# A nanobody against an archaeal arrestin-like domain

The target was an arrestin-like N-terminal domain-containing protein from a Micrarchaeota archaeon, and the sequence used may represent just one domain of it. The site spanned several strands, carrying K40, Y43, R45, N65, K123 and D127, and a loop running from V128 to D133, so it offered both charges alongside hydrophobic patches.

The binder was a 113-residue nanobody, numbered here sequentially along the chain rather than by an antibody scheme. Every structure and binding outcome below came from computation, not experiment.

Target sequence: MVFGIGEGSMDLQLDRTDVKSGGRITGKLKLNLNKPKEAKGLYVRLMGERRVTRRGKKRKETVYNYVQQLGGEKTYESGEYTFELKVPEKTEVEKKMGEGMAGAVVGVAKTLGVLEPVRYYVKANLDVPMSLDISKTVEIAVL

Starting nanobody: QVQLVESGGGLVQPGRSLRLSCAASGYTLEDYKTAWYRQAPGKQRELVASIFINGSTDYADSVKGRFTISRDNGKNTVYLQMNSLKPEDTAVYYCNVDDNDYWGQGTQVTVSS

Predicted starting complex, target first:
């Protein structure tokens, strides 16, 4: 394996980029390959991440991760895949942050140092041996 | 807290073995590709081994047959068993999850007579 540079790309077309908590996000994954490519699997996931500052350094914290397998180990060609991902219910902290409740924000911020809201992403990836995956990420809003 | 901790490095003679560990908190490693990389002084970081979500593995040609990557889901830990070590394996070894841009401090492996 030489560079980890993929010989393709993907497009991630969500039916909408906002969804109520506890709902579902749907869309299409378009795989654009220069030629057929062996891969270990094709996945789409909903991720929730929070940025935290600890001892002056920013870190990412995974809060939610729901993975759906769209395909197994095989040779892939260009094509489209539809998907549907379950969206989690917001935590009580997240609900209070969205409502602007100063008391809840102060309490959580003190515990974590600096609190930022959870950001949600839909990410798709094609797991290619000995290279970086062919992937795409789209941020969504969970209402 | 989310943290990746590499351990198990050391100074060994050629032909010996070491086992590296990548322990995670805040990640369920079973849900992600995990890979070992290494970086020797003055060189670019290079991919050594990967373990994919489905449990399959892949290796750089330079280590194939000598190194084995594995995952213990119960301990949320990924290992790199390094056998028949050679001086050219000398490097700082890093684990990486999901091709992200976060890197730990790594663990030093030195193979010398």
């Amino acid at each position: 394996m030489v560079f980890g540079i993929g010989e393709g790309s993907m497009d991630l077309q969500l039916d909408r980029t906002d969804v109520k908590s506890g709902g579902r996000i749907t869309g299409k994954l378009k795989l654009n390959l220069n030629k057929p490519k062996e891969a270990k699997g094709l996945y789409v996931r909903l991720m929730g991440e929070r940025r935290v500052t600890r001892r002056g350094k920013k870190r990412k914290e995974t809060v939610y991760n729901y993975v759906q397998q769209l395909g197994g180990e095989k040779t892939y060609e260009s094509g489209e895949y539809t998907f549907e991902l379950k969206v989690p219910e917001k935590t009580e902290v997240e609900k209070k942050m969205g409502e602007g409740m100063a008391g809840a924000v102060v309490g959580v911020a003190k515990t974590l140092g600096v609190l930022e809201p959870v950001r949600y992403y839909v990410k798709a990836n094609l797991d290619v041996p000995m290279s970086l995956d062919i992937s795409k990420t789209v941020e969504i809003a969970v209402l | 807290q989310v943290q990746l901790v590499e351990s198990g490095g050391g100074l060994v003679q050629p032909g010996r073995s070491l086992r590296l560990s990548c322990a995670a908190s805040g990640y369920t490693l079973e849900d992600y590709k995990t890979a070992w990389y290494r970086q020797a002084p003055g060189k670019q970081r290079e991919l050594v081994a990967s373990i994919f979500i489905n449990g399959s593995t892949d290796y750089a040609d330079s280590v194939k047959g000598r190194f084995t990557i594995s995952r213990d889901n119960g301990k949320n830990t990924v290992y790199l068993q390094m056998n028949s070590l050679k001086p050219e394996d000398t490097a700082v070894y890093y684990c990486n999850v999901d091709d992200n841009d976060y890197w730990g401090q790594g663990t030093q492996v030195t193979v010398s007579s």

A script chose the changes. Each candidate was built on the current lead, the best design up to that point, and compared with it.

## CDR2 and the ends of the site

The first candidate changed G to K at position 26 and F to H at position 52. G26, in CDR1, had only grazed target T62, while F52, in CDR2, lay against target K40 and D127. The thing to know about this pair is that it greatly strengthened the predicted interaction, and it became the current lead.

H52 kept the phenylalanine's packing and added a hydrogen bond to target D127, while K26 still only brushed T62. Binder N54 gained a hydrogen bond to target E73, and binder D58 lost one to the target's M130 backbone. A polar ring probably suited these charged neighbours better, though the two changes were not separated.

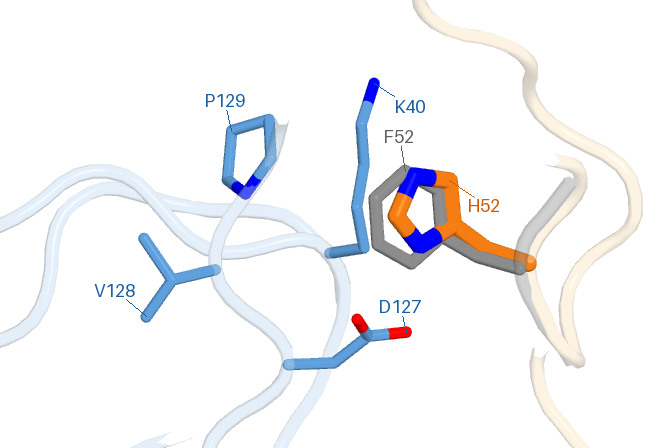
F to H at position 52 beside target K40, D127, V128 and P129, with the old side chain gray, the new one orange and target residues blue. In every panel, a dashed line is a polar contact in that particular model; the description keeps to bonds found in a majority of the models.

Next came N to W at position 54 and D to F at position 98. N54 had hydrogen-bonded to target E73 and the K40 backbone, and D98, in CDR3, had formed a salt bridge with target K123. Applied to the lead, these changes yielded a far looser binder in the prediction and were dropped.

The pose shifted, with W54 settling on target Y43 and N125, and F98 on target M130, S131 and L132. The new hydrophobic contacts apparently could not replace the polar ones that had helped position the nanobody.

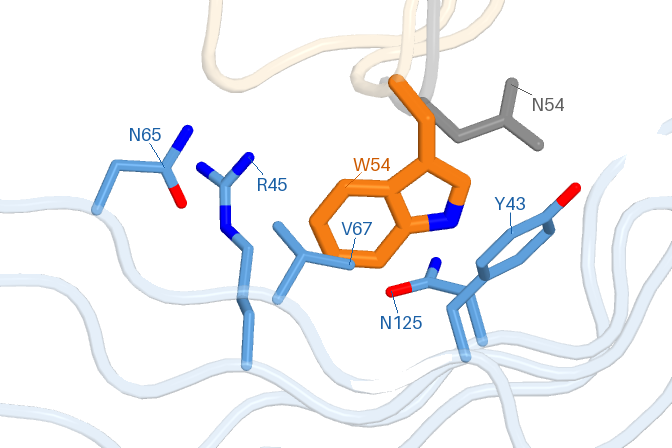
N to W at position 54, with the old binder laid onto the new pose, near target Y43, R45, N65, V67 and N125.

## Around target R45 and Y43

The next candidate made one change, D to F at position 31, where the binder's backbone had hydrogen-bonded to target R45. With phenylalanine there, predicted affinity fell, and the lead stayed.

The backbone bond survived, and binder K26 even picked up a salt bridge to target E61, so the contacts did not explain the loss. Aspartate may have offered a longer-range attraction to the target's arginine.

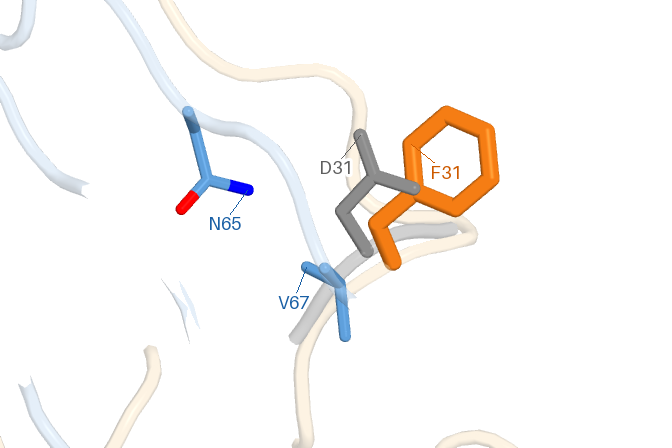
D to F at position 31, with target N65 and V67.

I to L at position 53 was then paired with S to T at position 56. I53 had rested on target Y43, and S56 on target K40. After these changes, computed affinity held about level, and neither was adopted.

L53 still lay on Y43, T56 hydrogen-bonded to K40, and the bridge from binder K26 to target E61 appeared again. Each swap kept the side chain's character, which likely explained the tolerance.

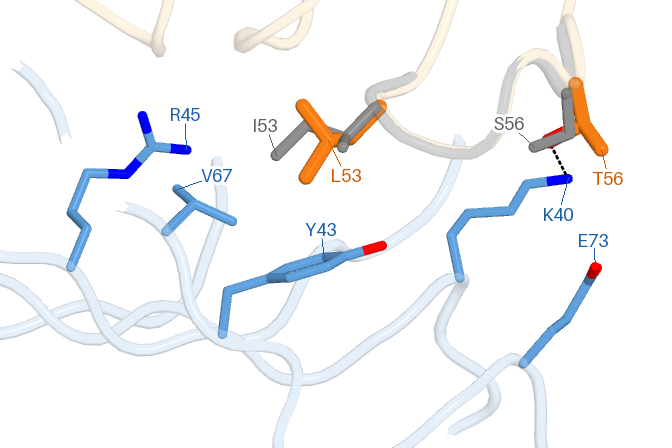
I to L at position 53 and S to T at position 56, among target K40, Y43, R45, V67 and E73.

Another candidate combined D to Y at position 31 with D to E at position 99. D31 had its backbone bond to target R45, and D99 lay on target L132, close to the like charge of D133. The predicted call was reduced binding, so the pair was set aside.

Y31 retained the backbone bond. E99 touched target L132 and D133 and hydrogen-bonded to the D133 backbone, but the charges remained close. The result echoed the earlier aromatic at 31, although the glutamate could also have contributed.

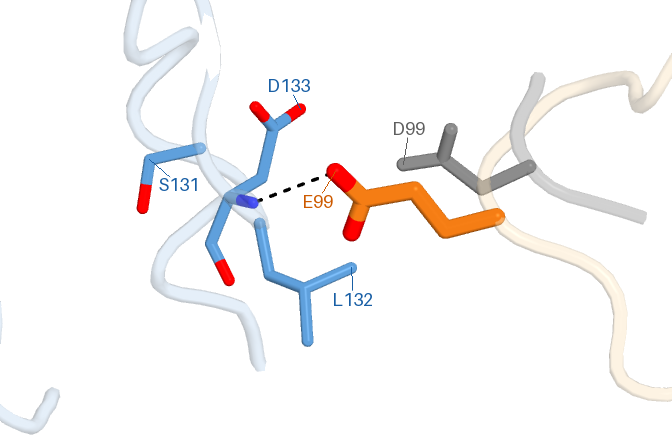
D to E at position 99, with target S131, L132 and D133.

## The CDR1 face

D to G at position 31 came with Y to D at position 32. D31 had bonded to target R45 through its backbone, and Y32 had lain across target R45 and N65. This variant was a drop, expected to bind far worse.

No reliable placement emerged, leaving no new contacts to read. Losing the tyrosine's broad surface while making the loop more flexible was a plausible cause.

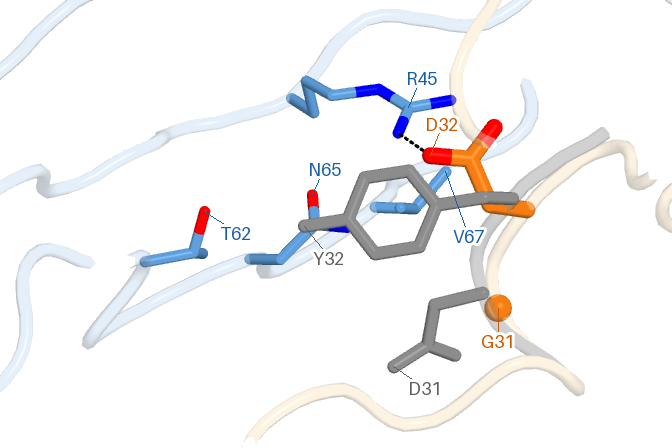
D to G at position 31 and Y to D at position 32, with target R45, T62, N65 and V67.

The following changes were K to R at position 33 and I to Y at position 53. K33 had bridged target D127 and D133 and hydrogen-bonded to the S131 backbone, while I53 sat on target Y43. Together they greatly weakened the modelled interaction and were not kept.

The complex could not be modelled with confidence. Arginine preserved the charge, but its broad guanidinium may not have fitted where the lysine's compact amine did. Equally, tyrosine may have been too large at 53.

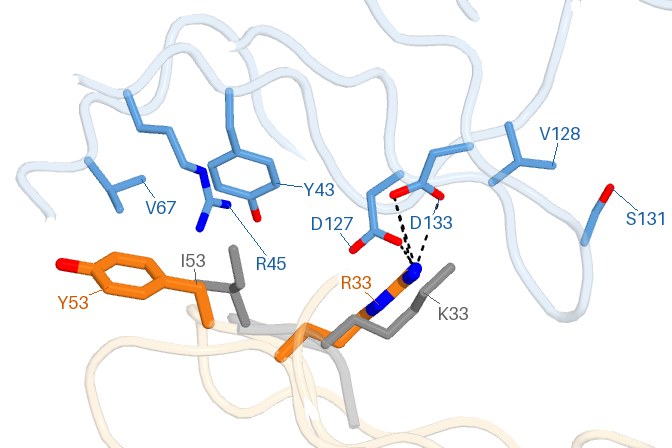
K to R at position 33 and I to Y at position 53, with target Y43, R45, V67, D127, V128, S131 and D133.

Then came Y to D at position 27 and Y to H at position 59. Both tyrosines were peripheral, Y27 skimming target T62 and Y59 skimming target M130. The pair yielded a tighter predicted binder, which became the current lead.

D27 hydrogen-bonded to target T62, whereas H59 remained marginal. A short acceptor facing the threonine seemed the likelier source of the gain, but no candidate tested it alone.

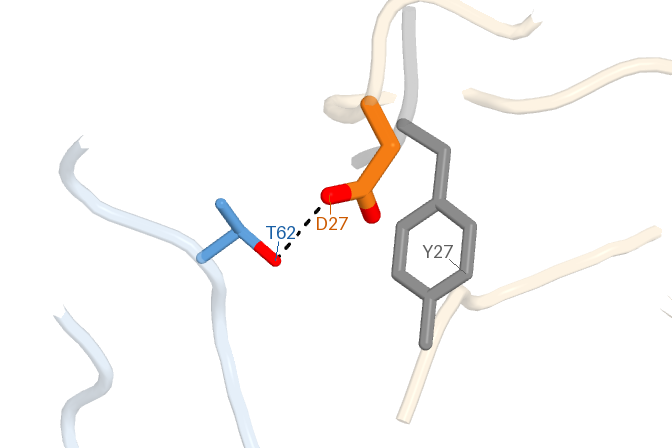
Y to D at position 27, with target T62.

## The K40 region and the R45 flank

Y to P at position 32 was combined with S to E at position 56. Y32 had covered target R45 and N65, hydrogen-bonding to the latter, and S56 had touched and hydrogen-bonded to target K40. With these in place, predicted affinity fell steeply, and the lead was unchanged.

There was no trustworthy pose to inspect. Proline removed the ring and constrained the backbone, and glutamate, though complementary to K40, may have brought its charge too near target E73.

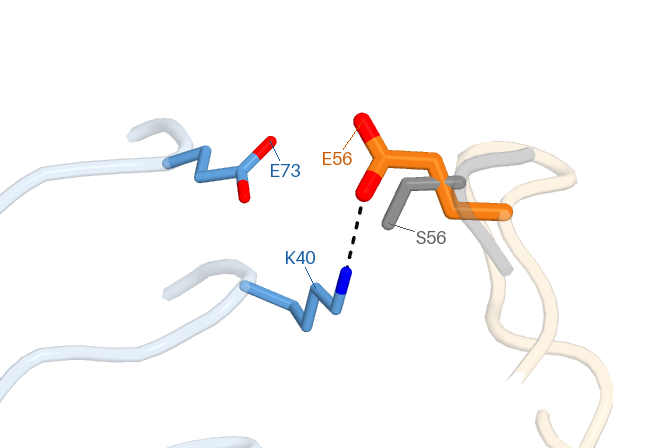
S to E at position 56, with target K40 and E73.

The next candidate reverted H to F at position 52 and changed N to S at position 54. H52 had contacted target K40 and D127, hydrogen-bonding to the aspartate, and N54 had bonded to the target's K40 backbone. Computed affinity decreased sharply as a result, and both changes were discarded.

F52 packed as before without the hydrogen bond, and S54 hardly reached target K40 and Y43. Binder K33 lost its links to target D127 and S131, and binder D58 its salt bridge to K40. New hydrogen bonds from binder S56 and D58 did not compensate. This suggested that H52, N54 or both supported a wider polar network.

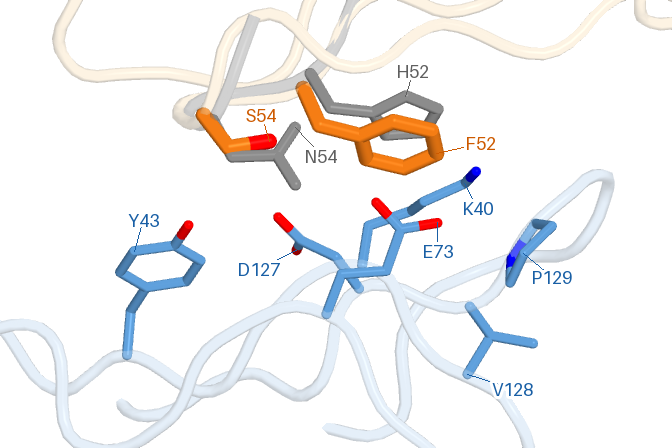
H to F at position 52 and N to S at position 54, with target K40, Y43, E73, D127, V128 and P129.

Y to R at position 32 followed, together with D to F at position 99. Y32 had engaged target R45 and N65, while D99 touched target L132 and bonded to the D133 backbone despite the nearby like charge. The prediction here was reduced binding, and the lead stood.

R32 put a positive charge beside target R45. F99 lay against target R45, K123 and N125, and binder D98 lost its bridge to K123. Relieving one repulsion had apparently been outweighed by creating another and giving up polar contacts.

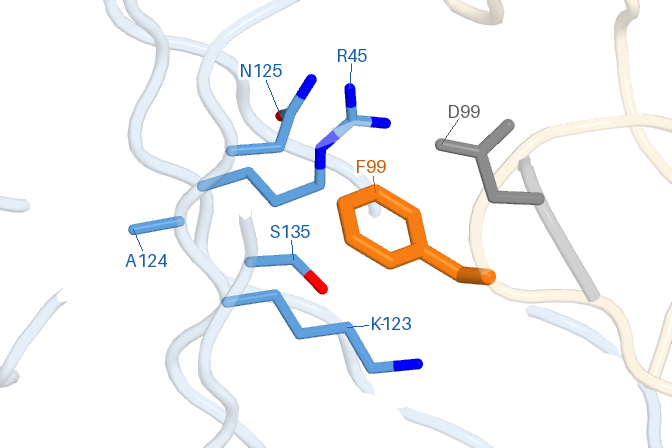
D to F at position 99, with the old binder laid onto the new pose, near target R45, K123, A124, N125 and S135.

## CDR2 and the target's M130 loop

N to S at position 54 returned, now with D to Y at position 58. N54 had bonded to the target's K40 backbone, and D58 had bridged to K40 while lying on target P129 and M130. This variant was predicted to bind far worse and was dropped.

It found no convincing pose. Both changes removed partners of K40, which may have left that lysine poorly accommodated.

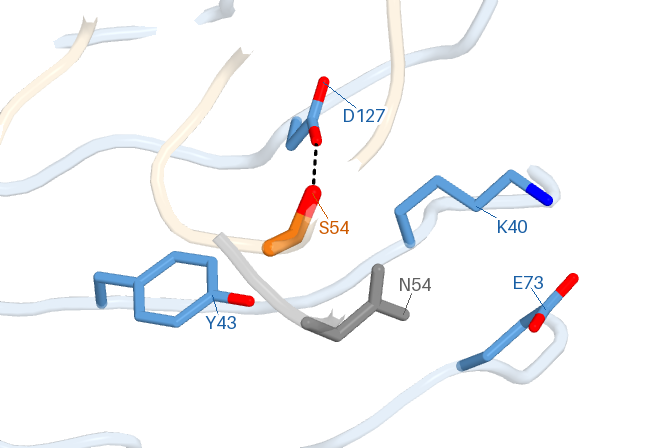
N to S at position 54, with target K40, Y43, E73 and D127.

A single change came next, S to D at position 50, where the serine had made no consistent contact with the target. It strengthened the predicted interaction, and this candidate became the current lead.

D50 lay against target M130 and hydrogen-bonded to its backbone, while binder K33 gained a bond to the target's V128 backbone. The gain belonged to this change alone. Aspartate probably reached a backbone amide that serine could not, and may also have steadied K33.

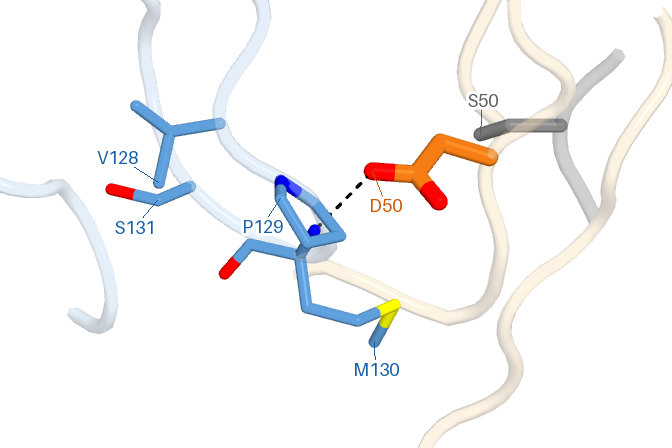
S to D at position 50, with target V128, P129, M130 and S131.

H to W at position 52 was tried with D to F at position 58. H52 had nestled against target K40, D127 and P129, hydrogen-bonding to D127, and D58 had bridged to K40 and touched P129 and M130. These changes yielded a far looser binder in the model and were rejected.

The placement was too uncertain to interpret. Larger rings may have crowded the target's loop, and phenylalanine could not supply the salt bridge.

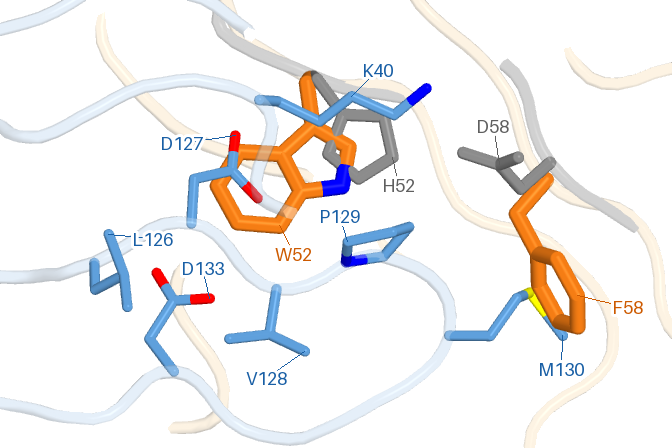
H to W at position 52 and D to F at position 58, with the variant laid onto the earlier design's pose, near target K40, L126, D127, V128, P129, M130 and D133.

## CDR1 and its charged neighbours

Y to S at position 32 was paired with K to I at position 33. Y32 had lain on target R45 and bonded to N65. K33 had tied together target D127, D133 and the backbones of V128 and S131. With both replaced, expected affinity fell heavily, and the lead was retained.

No dependable complex resulted. Isoleucine could make none of the lysine's polar bonds and serine offered little surface, so either could have been responsible.

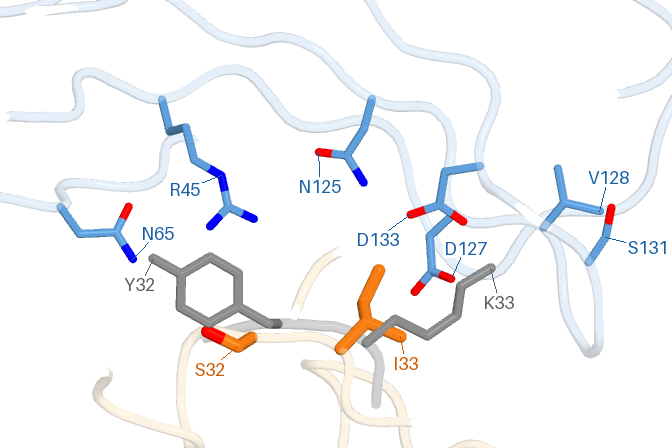
K to I at position 33 and Y to S at position 32, with target R45, N65, N125, D127, V128, S131 and D133.

K to R at position 26 replaced a lysine that only lightly contacted target E61. Predicted affinity held roughly steady, and the change was not taken forward.

R26 lay against target E61, formed a salt bridge with it and hydrogen-bonded to the T62 backbone. These extra contacts brought no clear benefit, perhaps because exposed pairs at the rim compete with water.

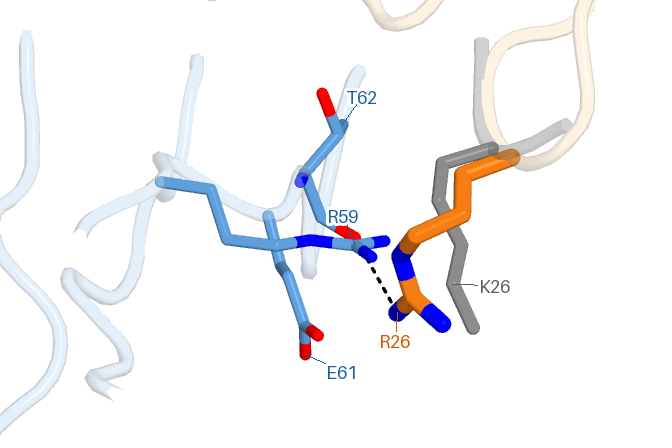
K to R at position 26, with target R59, E61 and T62.

## What the target favored

The best design overall was the candidate that introduced D50, which also carried K26, D27, H52 and H59. It was predicted to bind far better than the starting nanobody, with moderate confidence in its interface.

Final nanobody: QVQLVESGGGLVQPGRSLRLSCAASKDTLEDYKTAWYRQAPGKQRELVADIHINGSTDHADSVKGRFTISRDNGKNTVYLQMNSLKPEDTAVYYCNVDDNDYWGQGTQVTVSS

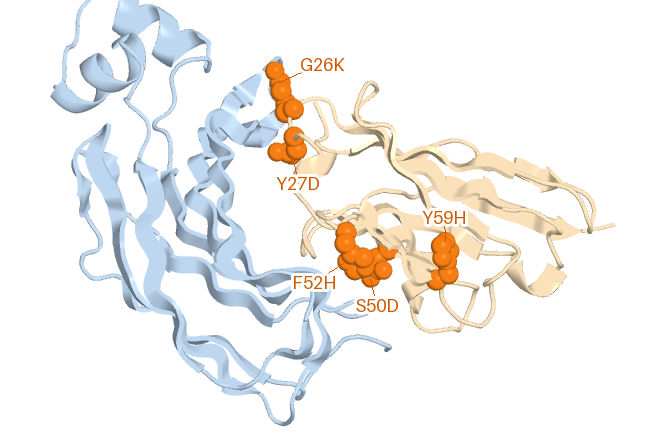
The whole final complex, with the target pale blue, the binder pale orange and side chains that differ from the start as orange spheres.

The predictions favored a closely fitted polar network around the target's D127 to D133 stretch. On the binder, that meant lysine at 33 between the two aspartates, aspartate at 50 against the M130 backbone, and a compact hydrogen-bonding ring, histidine, at 52. Beside these, they favored asparagine at 54 near target K40 and E73, a small hydroxyl at 56, and aspartate at 58 opposite K40.

Elsewhere, the better-scoring designs kept aspartate at 31 and tyrosine at 32 by target R45, and an aliphatic side chain at 53 on target Y43. They had aspartates at 27, 98 and 99, facing target T62, K123 and L132 respectively. Position 26 accepted either lysine or arginine.

The predictions argued against replacing these polar residues with bulky aromatics, removing the ring at 32, or placing a positive charge beside target R45. Most changes came in pairs, so the firmest single-position evidence was for aspartate over serine at 50 and aspartate over phenylalanine at 31.